Antibody Fv variants against tubulin-specific chaperone A

The target was tubulin-specific chaperone A from Saccharomycetaceae, a protein that assists the folding of beta-tubulin. Its site lay on helices, where aromatic and aliphatic side chains sat among charged ones.

Target sequence: MAPTQLDIKVKALKRLTKEEGYYQQELKDQEAHVAKLKEDKSVDPYDLKKQEEVLDDTKRLLPTLYEKIREFKEDLEQFLKTYQGTEDVSDARSAITSAQELLDSK

Starting Fv: VH: QVQLVQSGAEVKKPGASVKVSCKAFGSTSRHDTMHWVRQAPGQGLEWVGWISMRKGNTNYAQKFQGRVTMTRDTSISTAYMELSRLRSDDTAVYYCARNDIFINAFDIWGQGTMVTVSS VL: DIQMTQSPSSVSASVGDRVTIACRASESIIKELNWYQQRPGKAPQLLIYAASNLQSGVPSRFSGSGSGTDFTLTINSLQPEDFATYYCQQYLDDVYTFGGGTKLEIK

Folding the sequences together gives this model.
């Protein structure tokens, strides 16, 4: 069966909220990798610089990720204000709460 | 230094199947799904589906349900797309592409594999 | 299913021109829209993600705008290497739908 608009919006918000965790782990791993390269005197300076650029790129995406989570949360909230279908909205409310808690913790 | 390298061109008869491979080089934690996109000669891009490299689950475009099978072998970082019951309008270049999980866009593409189906 | 309509299907322009390409979704996709460039004989390359964010390494003469159903790619001061086909793509519903493409040709 084709997913409903409610299903699409809930799944999209849940996916973003879960991906934030993967994002934080990636940032941590990149920071650790750069730290190791800085301690290793045999490392090619160009390789270190490249890895620092990767870390910087990942850091630049952080505000964009949280902005997207906020946009999707607000889109789902707006959708629910006028929703008159028969689907259970408890998953949507739960996804909104989880997203809000994440946004508040930053 | 992430690259996707695809298998070589294929020529098939109608009714046959084709299996295209896509090998990933380089380490990346930001890419989980491998996508397949095709392009018939002189035509636009058409999404076929994705496979999760971590979990192996798939999502296929409705048009290809029942004819496409995507698999992967994580030990060699390779994804496969098999298309069965080929017909002449399946003639296309088939691309693999990786989706970056943070930006949700195909930032890395394979070189493409030409599949020609002719009677 | 979300349909993507791209216009125009082709455009003829000169080096230095400003070119605008439109993409319309059949229902709101928020900002979940990407733009790709495909040069003849090459794989596509990502230009813009999430409607307006420039991919790393893409020249600043490219910009994207829009939300909801109406989106625009703009190329300021067109360069010889910009003659290519441009595709929009939506992904809100986990079905990755491309527009029909806009071919940009040298006048």
């Amino acid at each position: 069966m084709a997913p409903t608009q409610l299903d699409i919006k809930v799944k999209a918000l849940k996916r973003l909220t879960k991906e934030e965790g993967y994002y934080q782990q990636e940032l941590k791993d990149q920071e650790a990798h750069v730290a190791k390269l800085k301690e290793d005197k045999s490392v090619d300076p160009y390789d270190l610089k490249k890895q620092e650029e990767v870390l910087d790129d990942t850091k630049r995406l952080l505000p964009t990720l949280y902005e997207k989570i906020r946009e999707f949360k607000e889109d789902l909230e707006q959708f629910l204000k006028t929703y008159q279908g028969t689907e259970d909205v408890s998953d949507a409310r739960s996804a909104i709460t989880s997203a809000q808690e994440l946004l508040d913790s930053k | 230094q992430v690259q996707l390298v695809q298998s070589g061109a294929e020529v098939k008869k109608p009714g046959a199947s084709v299996k295209v491979s896509c090998k990933a080089f380089g380490s990346t934690s930001r890419h989980d799904t491998m996508h397949w996109v095709r392009q018939a000669p002189g035509q636009g891009l058409e999404w076929v589906g994705w496979i999760s490299m971590r979990k192996g689950n798939t999502n296929y475009a409705q048009k290809f349900q029942g004819r496409v099978t995507m698999t992967r072998d994580t030990s060699i970082s390779t994804a496969y797309m098999e298309l069965s019951r080929l017909r002449s309008d399946d003639t296309a270049v088939y691309y693999c592409a990786r989706n970056d999980i943070f930006i949700n866009a195909f930032d890395i593409w394979g070189q493409g594999t030409m599949v020609t189906v002719s009677s | 299913d979300i349909q993507m309509t791209q216009s125009p299907s082709s455009v003829s322009a000169s080096v230095g021109d400003r070119v605008t390409i439109a993409c319309r979704a059949s229902e709101s996709i928020i900002k979940e829209l990407n733009w790709y460039q495909q040069r003849p004989g090459k794989a596509p390359q990502l230009l813009i993600y999430a409607a307006s964010n420039l991919q790393s390494g893409v020249p600043s003469r490219f910009s994207g705008s829009g939300s909801g159903t109406d989106f625009t790619l703009t190329i300021n001061s067109l360069q010889p290497e910009d003659f290519a086909t441009y595709y929009c793509q939506q992904y809100l519903d986990d079905v990755y739908t491309f527009g029909g493409g806009t071919k940009l040709e040298i006048k």

All structures and changes in binding described here were predicted by computation, and none was observed experimentally. Binder residues carry H: or L: for the heavy or light chain, and target residues have no prefix. Numbering runs sequentially along each chain and follows no antibody scheme.

In the starting model, the third heavy-chain loop, CDR-H3, lay against Y22, Y23, T58 and L61. The light chain covered I8 and F72 and formed salt bridges with K68 and E71. Each trial was made from, and compared with, the best design so far, called the incumbent.

Trial 1 combined H:R30T/L:K31Y/L:E32Y. H:R30 had grazed L61, while in CDR-L1, L:K31 had paired with E71, and L:E32 had paired with K68 and rested on F72. The variant scored below the incumbent and was dropped. It could not be placed reliably on the target. Losing both salt bridges was a plausible cause, though the substitutions were not separated.

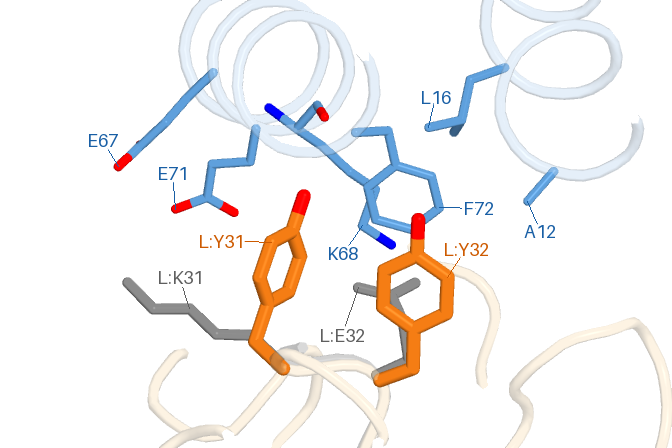
L:K31Y/L:E32Y laid onto the earlier pose near K68, E71 and F72, with old side chains in gray, new ones in orange and target residues in blue. These views use one predicted model apiece and draw its polar contacts as dashes; some don't hold up in repeat predictions, and the text doesn't count them.

Trial 2 made H:S29N/H:I101V/L:I30K. H:S29 had hydrogen-bonded to E26, H:I101 had lain against Y22, and L:I30 against F72 and D75. Computed binding went down, and the starting design stayed. The pose was uncertain, but a charged lysine may have been a poor replacement for isoleucine beside the F72 ring.

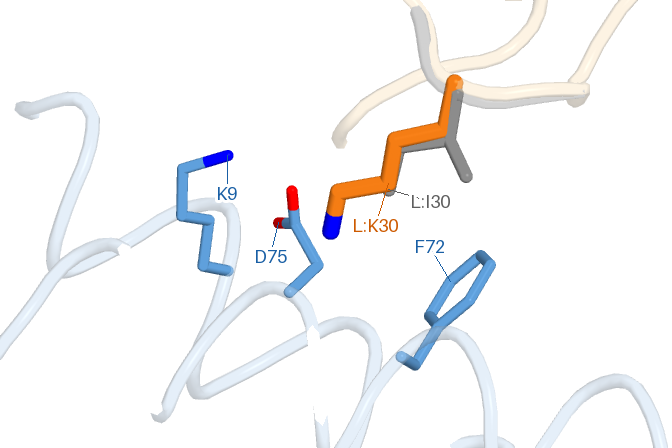
L:I30K laid onto the earlier pose, with K9, F72 and D75.

Trial 3 tested H:I101V/L:E32Y/L:Y91N. The isoleucine had contacted Y22, the glutamate K68 and F72, and L:Y91 of CDR-L3 had just reached K68. This combination scored below the incumbent. No dependable pose emerged. It shared the loss of the K68 salt bridge with trial 1, which suggested a common cause without establishing one.

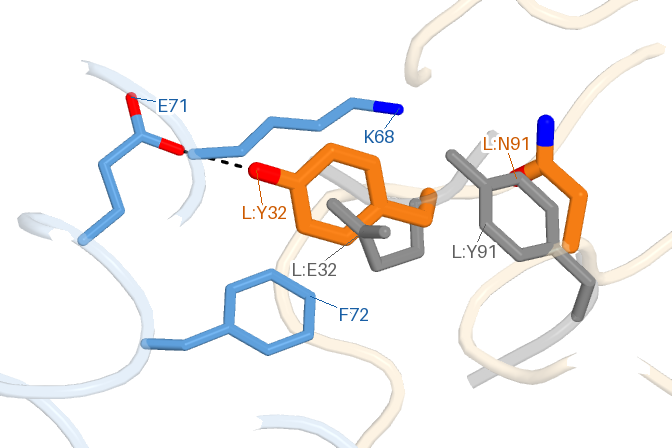
L:E32Y/L:Y91N beside K68, E71 and F72.

Trial 4 was the single substitution L:D93G, at a CDR-L3 aspartate that had rested on I8. Computed binding was essentially unchanged, and the incumbent was retained. Glycine made only glancing contact with I8, K11 and A12, so the aspartate side chain apparently contributed little in this pose.

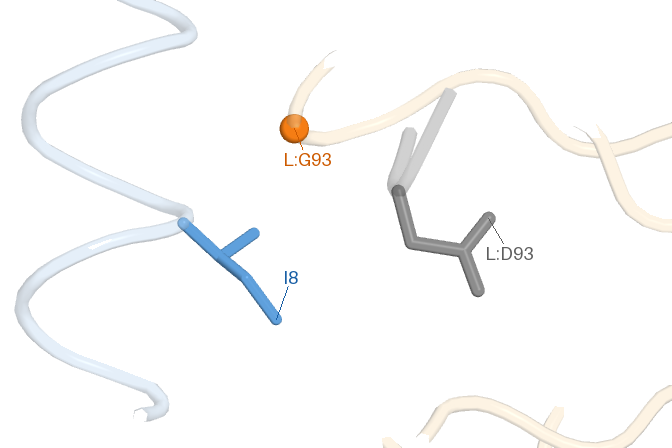
L:D93G next to I8.

Trial 5 introduced H:I101L/H:F102V/L:K31N. H:I101 had touched Y22, H:F102 had lain across Y23, T58 and L61, and L:K31 had bridged to E71. The variant scored about level with the incumbent and was not kept. Leucine still met Y22, and valine still met Y23 and L61. Asparagine only brushed K68, E71 and F72, but L:E32 gained a salt bridge with R15. Preserved hydrophobic contact and the new ion pair may have offset the losses.

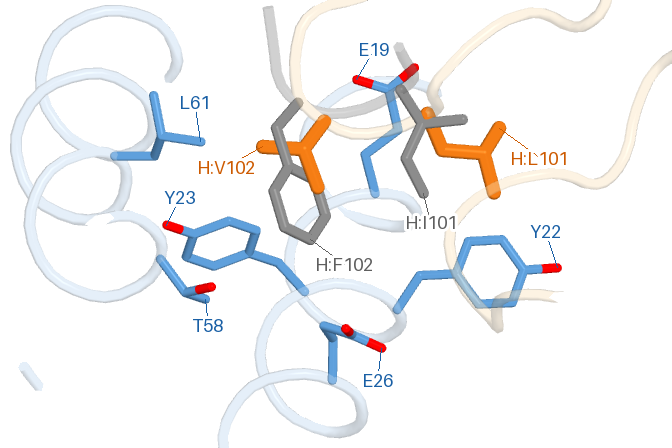
H:I101L/H:F102V among Y22, Y23, T58 and L61.

Trial 6 made H:S29G/L:S56N/L:D93S. H:S29 had hydrogen-bonded to E26, L:S56 in CDR-L2 had lacked a steady partner, and L:D93 had contacted I8. Computed binding went up, and the variant became the incumbent. Glycine scarcely reached E26, asparagine grazed D57, and serine kept the contact with I8. These contacts did not explain the gain.

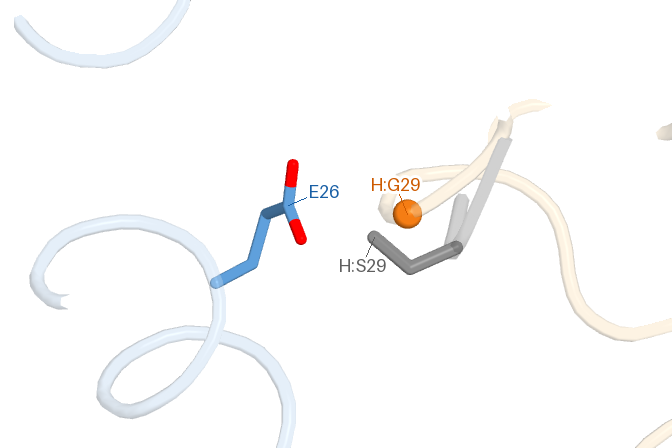
H:S29G next to E26.

Trial 7 tested H:R30T alone. In the incumbent, this CDR-H1 arginine had lain against E26 and hydrogen-bonded to T58. The variant scored far above the incumbent and replaced it. The pose shifted, with threonine settling against V54 and D57 and hydrogen-bonding to D57, including through backbone. Neighboring H:H31 gained contact with Y23 and L61 and a hydrogen bond to T58, while H:F102 left Y23, E26 and T58. The shorter side chain probably let CDR-H1 sit closer to the helix. In trial 1, the accompanying light-chain substitutions or the different background may have masked this benefit.

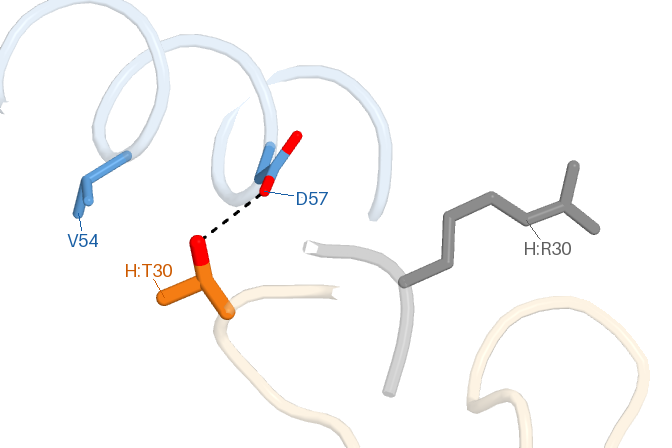
H:R30T with V54 and D57, the old binder laid onto the new pose.

Trial 8 combined H:G29I/L:S28R/L:S93F. The old residues had made only light contacts: H:G29 with D57, L:S28 with Q5 and K9, and L:S93 with R15. Computed binding went down sharply, and the set was discarded. The model found no reliable pose. Bulkier side chains may have crowded the interface, and arginine near K9 could have added repulsion.

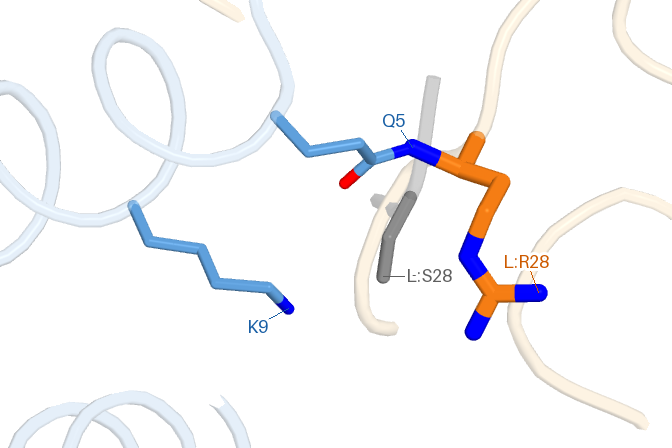
L:S28R near Q5 and K9.

Trial 9 isolated L:E32Y. The glutamate had formed a salt bridge with K68 and leaned on F72, while lying close to the like-charged E71. The variant scored far below the incumbent, with no trustworthy pose. The ion pair with K68 seemed to matter more than any relief of repulsion from E71, although the bulk of tyrosine could also have hurt.

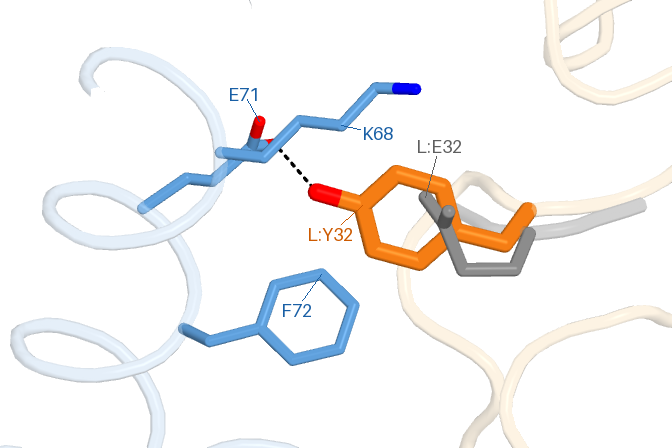
L:E32Y with K68, E71 and F72.

Trial 10 made H:K55N in CDR-H2, where the lysine had lain against Y22. Computed binding went down, so the lysine stayed. Asparagine hardly reached Y22, probably because it lacked the long methylene chain that lysine can lay along an aromatic ring.

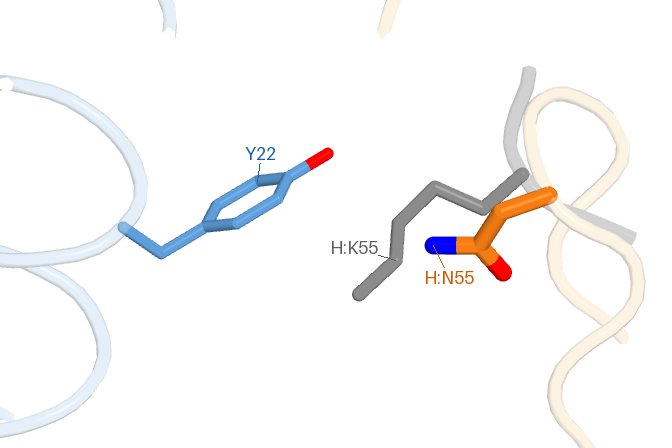
H:K55N beside Y22.

Trial 11 tested H:H31Y. The histidine had nestled against Y23 and L61 and hydrogen-bonded to T58. The result scored far below the incumbent, and its placement was unresolved. The larger ring likely could not fit the same space while preserving the bond to T58.

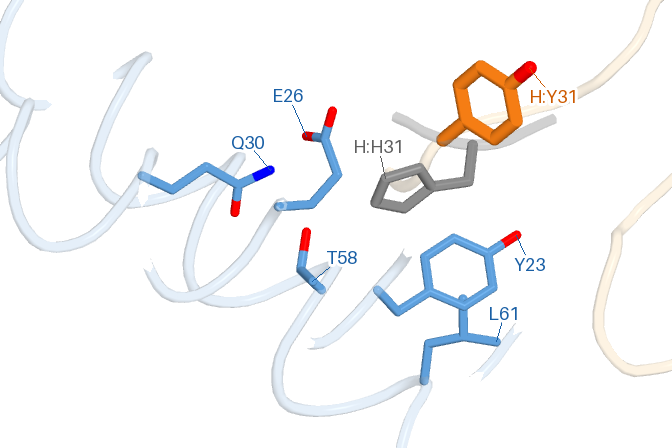
H:H31Y laid onto the earlier pose, among Y23, T58 and L61.

Trial 12 introduced H:G29R/H:F102D/L:L92A. H:G29 had grazed D57, and H:F102 had rested on R60 and L61. L:L92 had contacted A12 and F72, with a backbone hydrogen bond to R15. Computed binding went down steeply, and the incumbent stood. No pose was well supported. Stripping hydrophobic side chains from both CDR3 loops was a likely cause, though the added arginine could not be excluded.

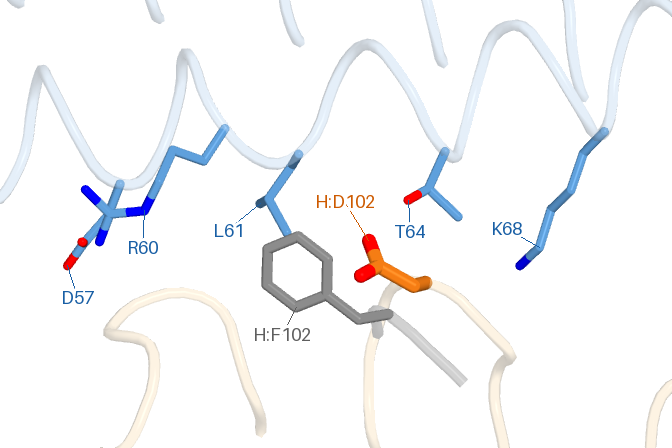
H:F102D near D57, R60, L61 and T64.

Trial 13 made L:S93D, restoring the starting residue where serine had only brushed R15. It scored above the incumbent and was carried forward. Aspartate also only brushed R15, so direct contacts did not account for the difference. Longer-range attraction to the arginine was possible in the shifted pose; in trial 4, where removing the aspartate made little difference, it had faced I8.

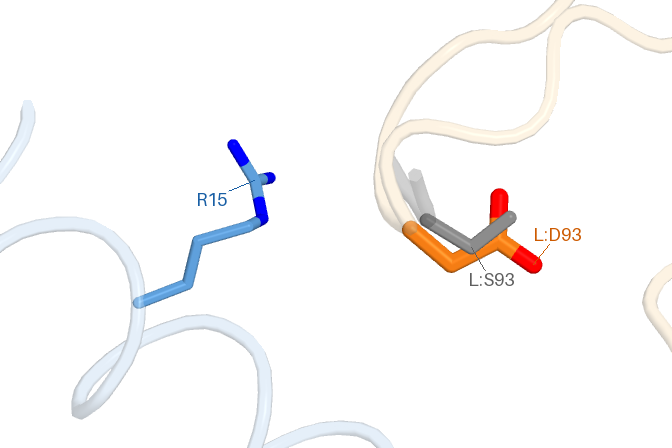
L:S93D next to R15.

Trial 14 combined H:G29H/L:E32A/L:Y91H. H:G29 had lightly touched D57, L:E32 had engaged K68 and F72, and L:Y91 had skimmed R15 and K68. The variant scored far below the incumbent and could not be positioned with confidence. Loss of the K68 salt bridge was again a candidate, this time without added bulk at that position, but either histidine could have contributed.

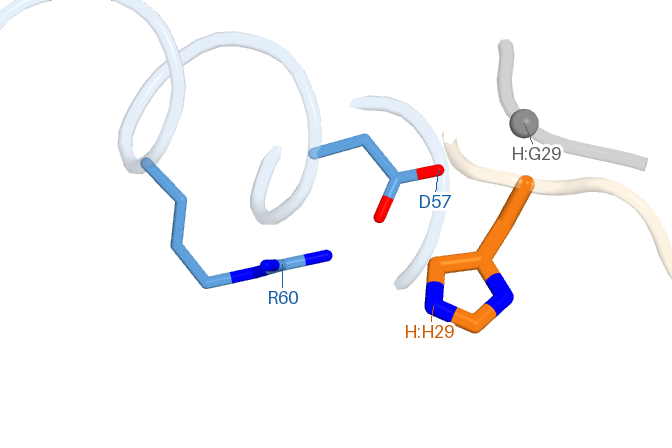
H:G29H laid onto the earlier pose, with D57 and R60.

Trial 15 tested H:G29S/H:S52K/H:K55N. H:G29 had grazed D57, H:S52 had made no lasting contact, and H:K55 had lain on Y22. Computed binding went up, and all three substitutions passed into the incumbent. Serine remained marginal at D57. The new H:K52 lay against Y22 and hydrogen-bonded to Y23, H:N55 hydrogen-bonded to Y22, and H:R54 gained contact with E26. Since H:K55N alone had been unfavorable, H:K52 may have taken over the packing against Y22, leaving asparagine a useful polar role.

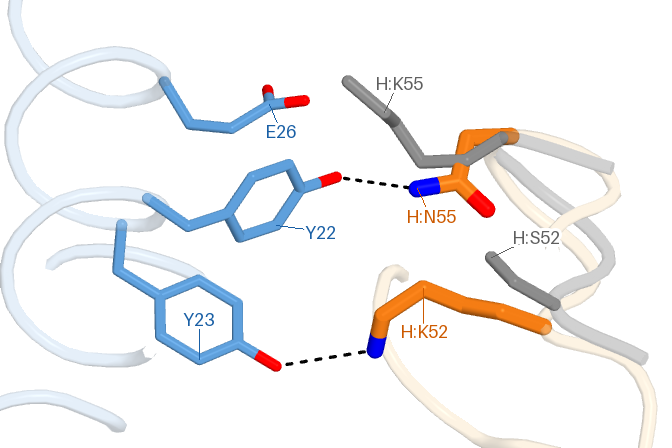
H:S52K/H:K55N with Y22, Y23 and E26.

Trial 16 made H:S29A/L:K31A/L:D93T. H:S29 and L:D93 had been in slight contact with D57 and R15 respectively, and L:K31 had formed a salt bridge with E71. Computed binding went down by a wide margin, and the variant was rejected. Its pose was uncertain. Removing charges that complemented E71 and R15 may have been responsible, although L:K31 had been replaced without net cost in trial 5, before the pose shifted.

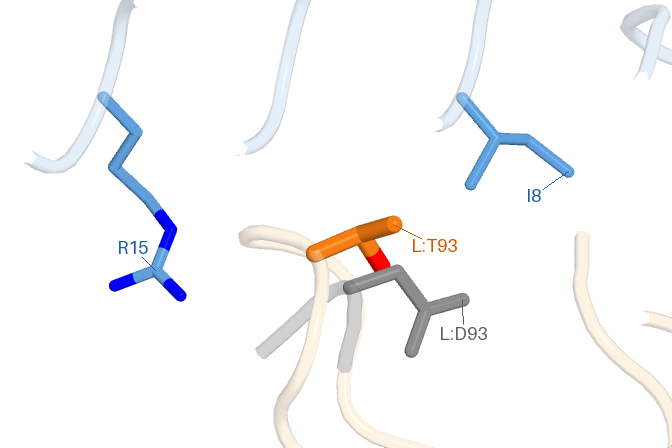
L:D93T near I8 and R15.

The best design overall came from trial 15 and scored far above the start, with a confidently predicted interface. Its net substitutions were H:R30T/H:S52K/H:K55N/L:S56N, of which L:S56N was never tested alone and had no clear role.

Final Fv: VH: QVQLVQSGAEVKKPGASVKVSCKAFGSTSTHDTMHWVRQAPGQGLEWVGWIKMRNGNTNYAQKFQGRVTMTRDTSISTAYMELSRLRSDDTAVYYCARNDIFINAFDIWGQGTMVTVSS VL: DIQMTQSPSSVSASVGDRVTIACRASESIIKELNWYQQRPGKAPQLLIYAASNLQNGVPSRFSGSGSGTDFTLTINSLQPEDFATYYCQQYLDDVYTFGGGTKLEIK

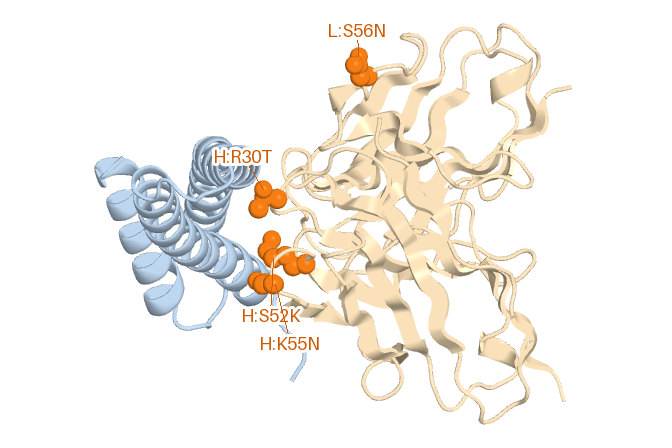
The whole final complex, with the target in pale blue, the binder in pale orange and side chains that differ from the start as orange spheres.

On the heavy chain, the predictions favored compact, hydrogen-bonding residues in CDR-H1: threonine at H:30 against V54 and D57, and histidine at H:31 among Y23, T58 and L61. Single substitutions supported both choices. In CDR-H2 they favored a lysine lying along Y22, best as H:K52 accompanied by H:N55, with H:R54 forming a salt bridge to E26. Hydrophobic H:I101 and H:F102 covered L61, and other nonpolar residues had been tolerated there in the earlier pose.

On the light chain, they favored nonpolar L:I30 and L:L92 around F72, flanked by complementary charges: L:E32 for K68, L:K31 for E71 and L:D93 near R15. Of these, only the two acids were tested singly. The changes to avoid, according to the predictions, were arginine at H:30, tyrosine at H:31, and shortening H:K55 with nothing else to cover Y22. Every variant that lost L:E32 scored below its incumbent, as did every one with a residue larger than serine at H:29, though the latter always carried other substitutions.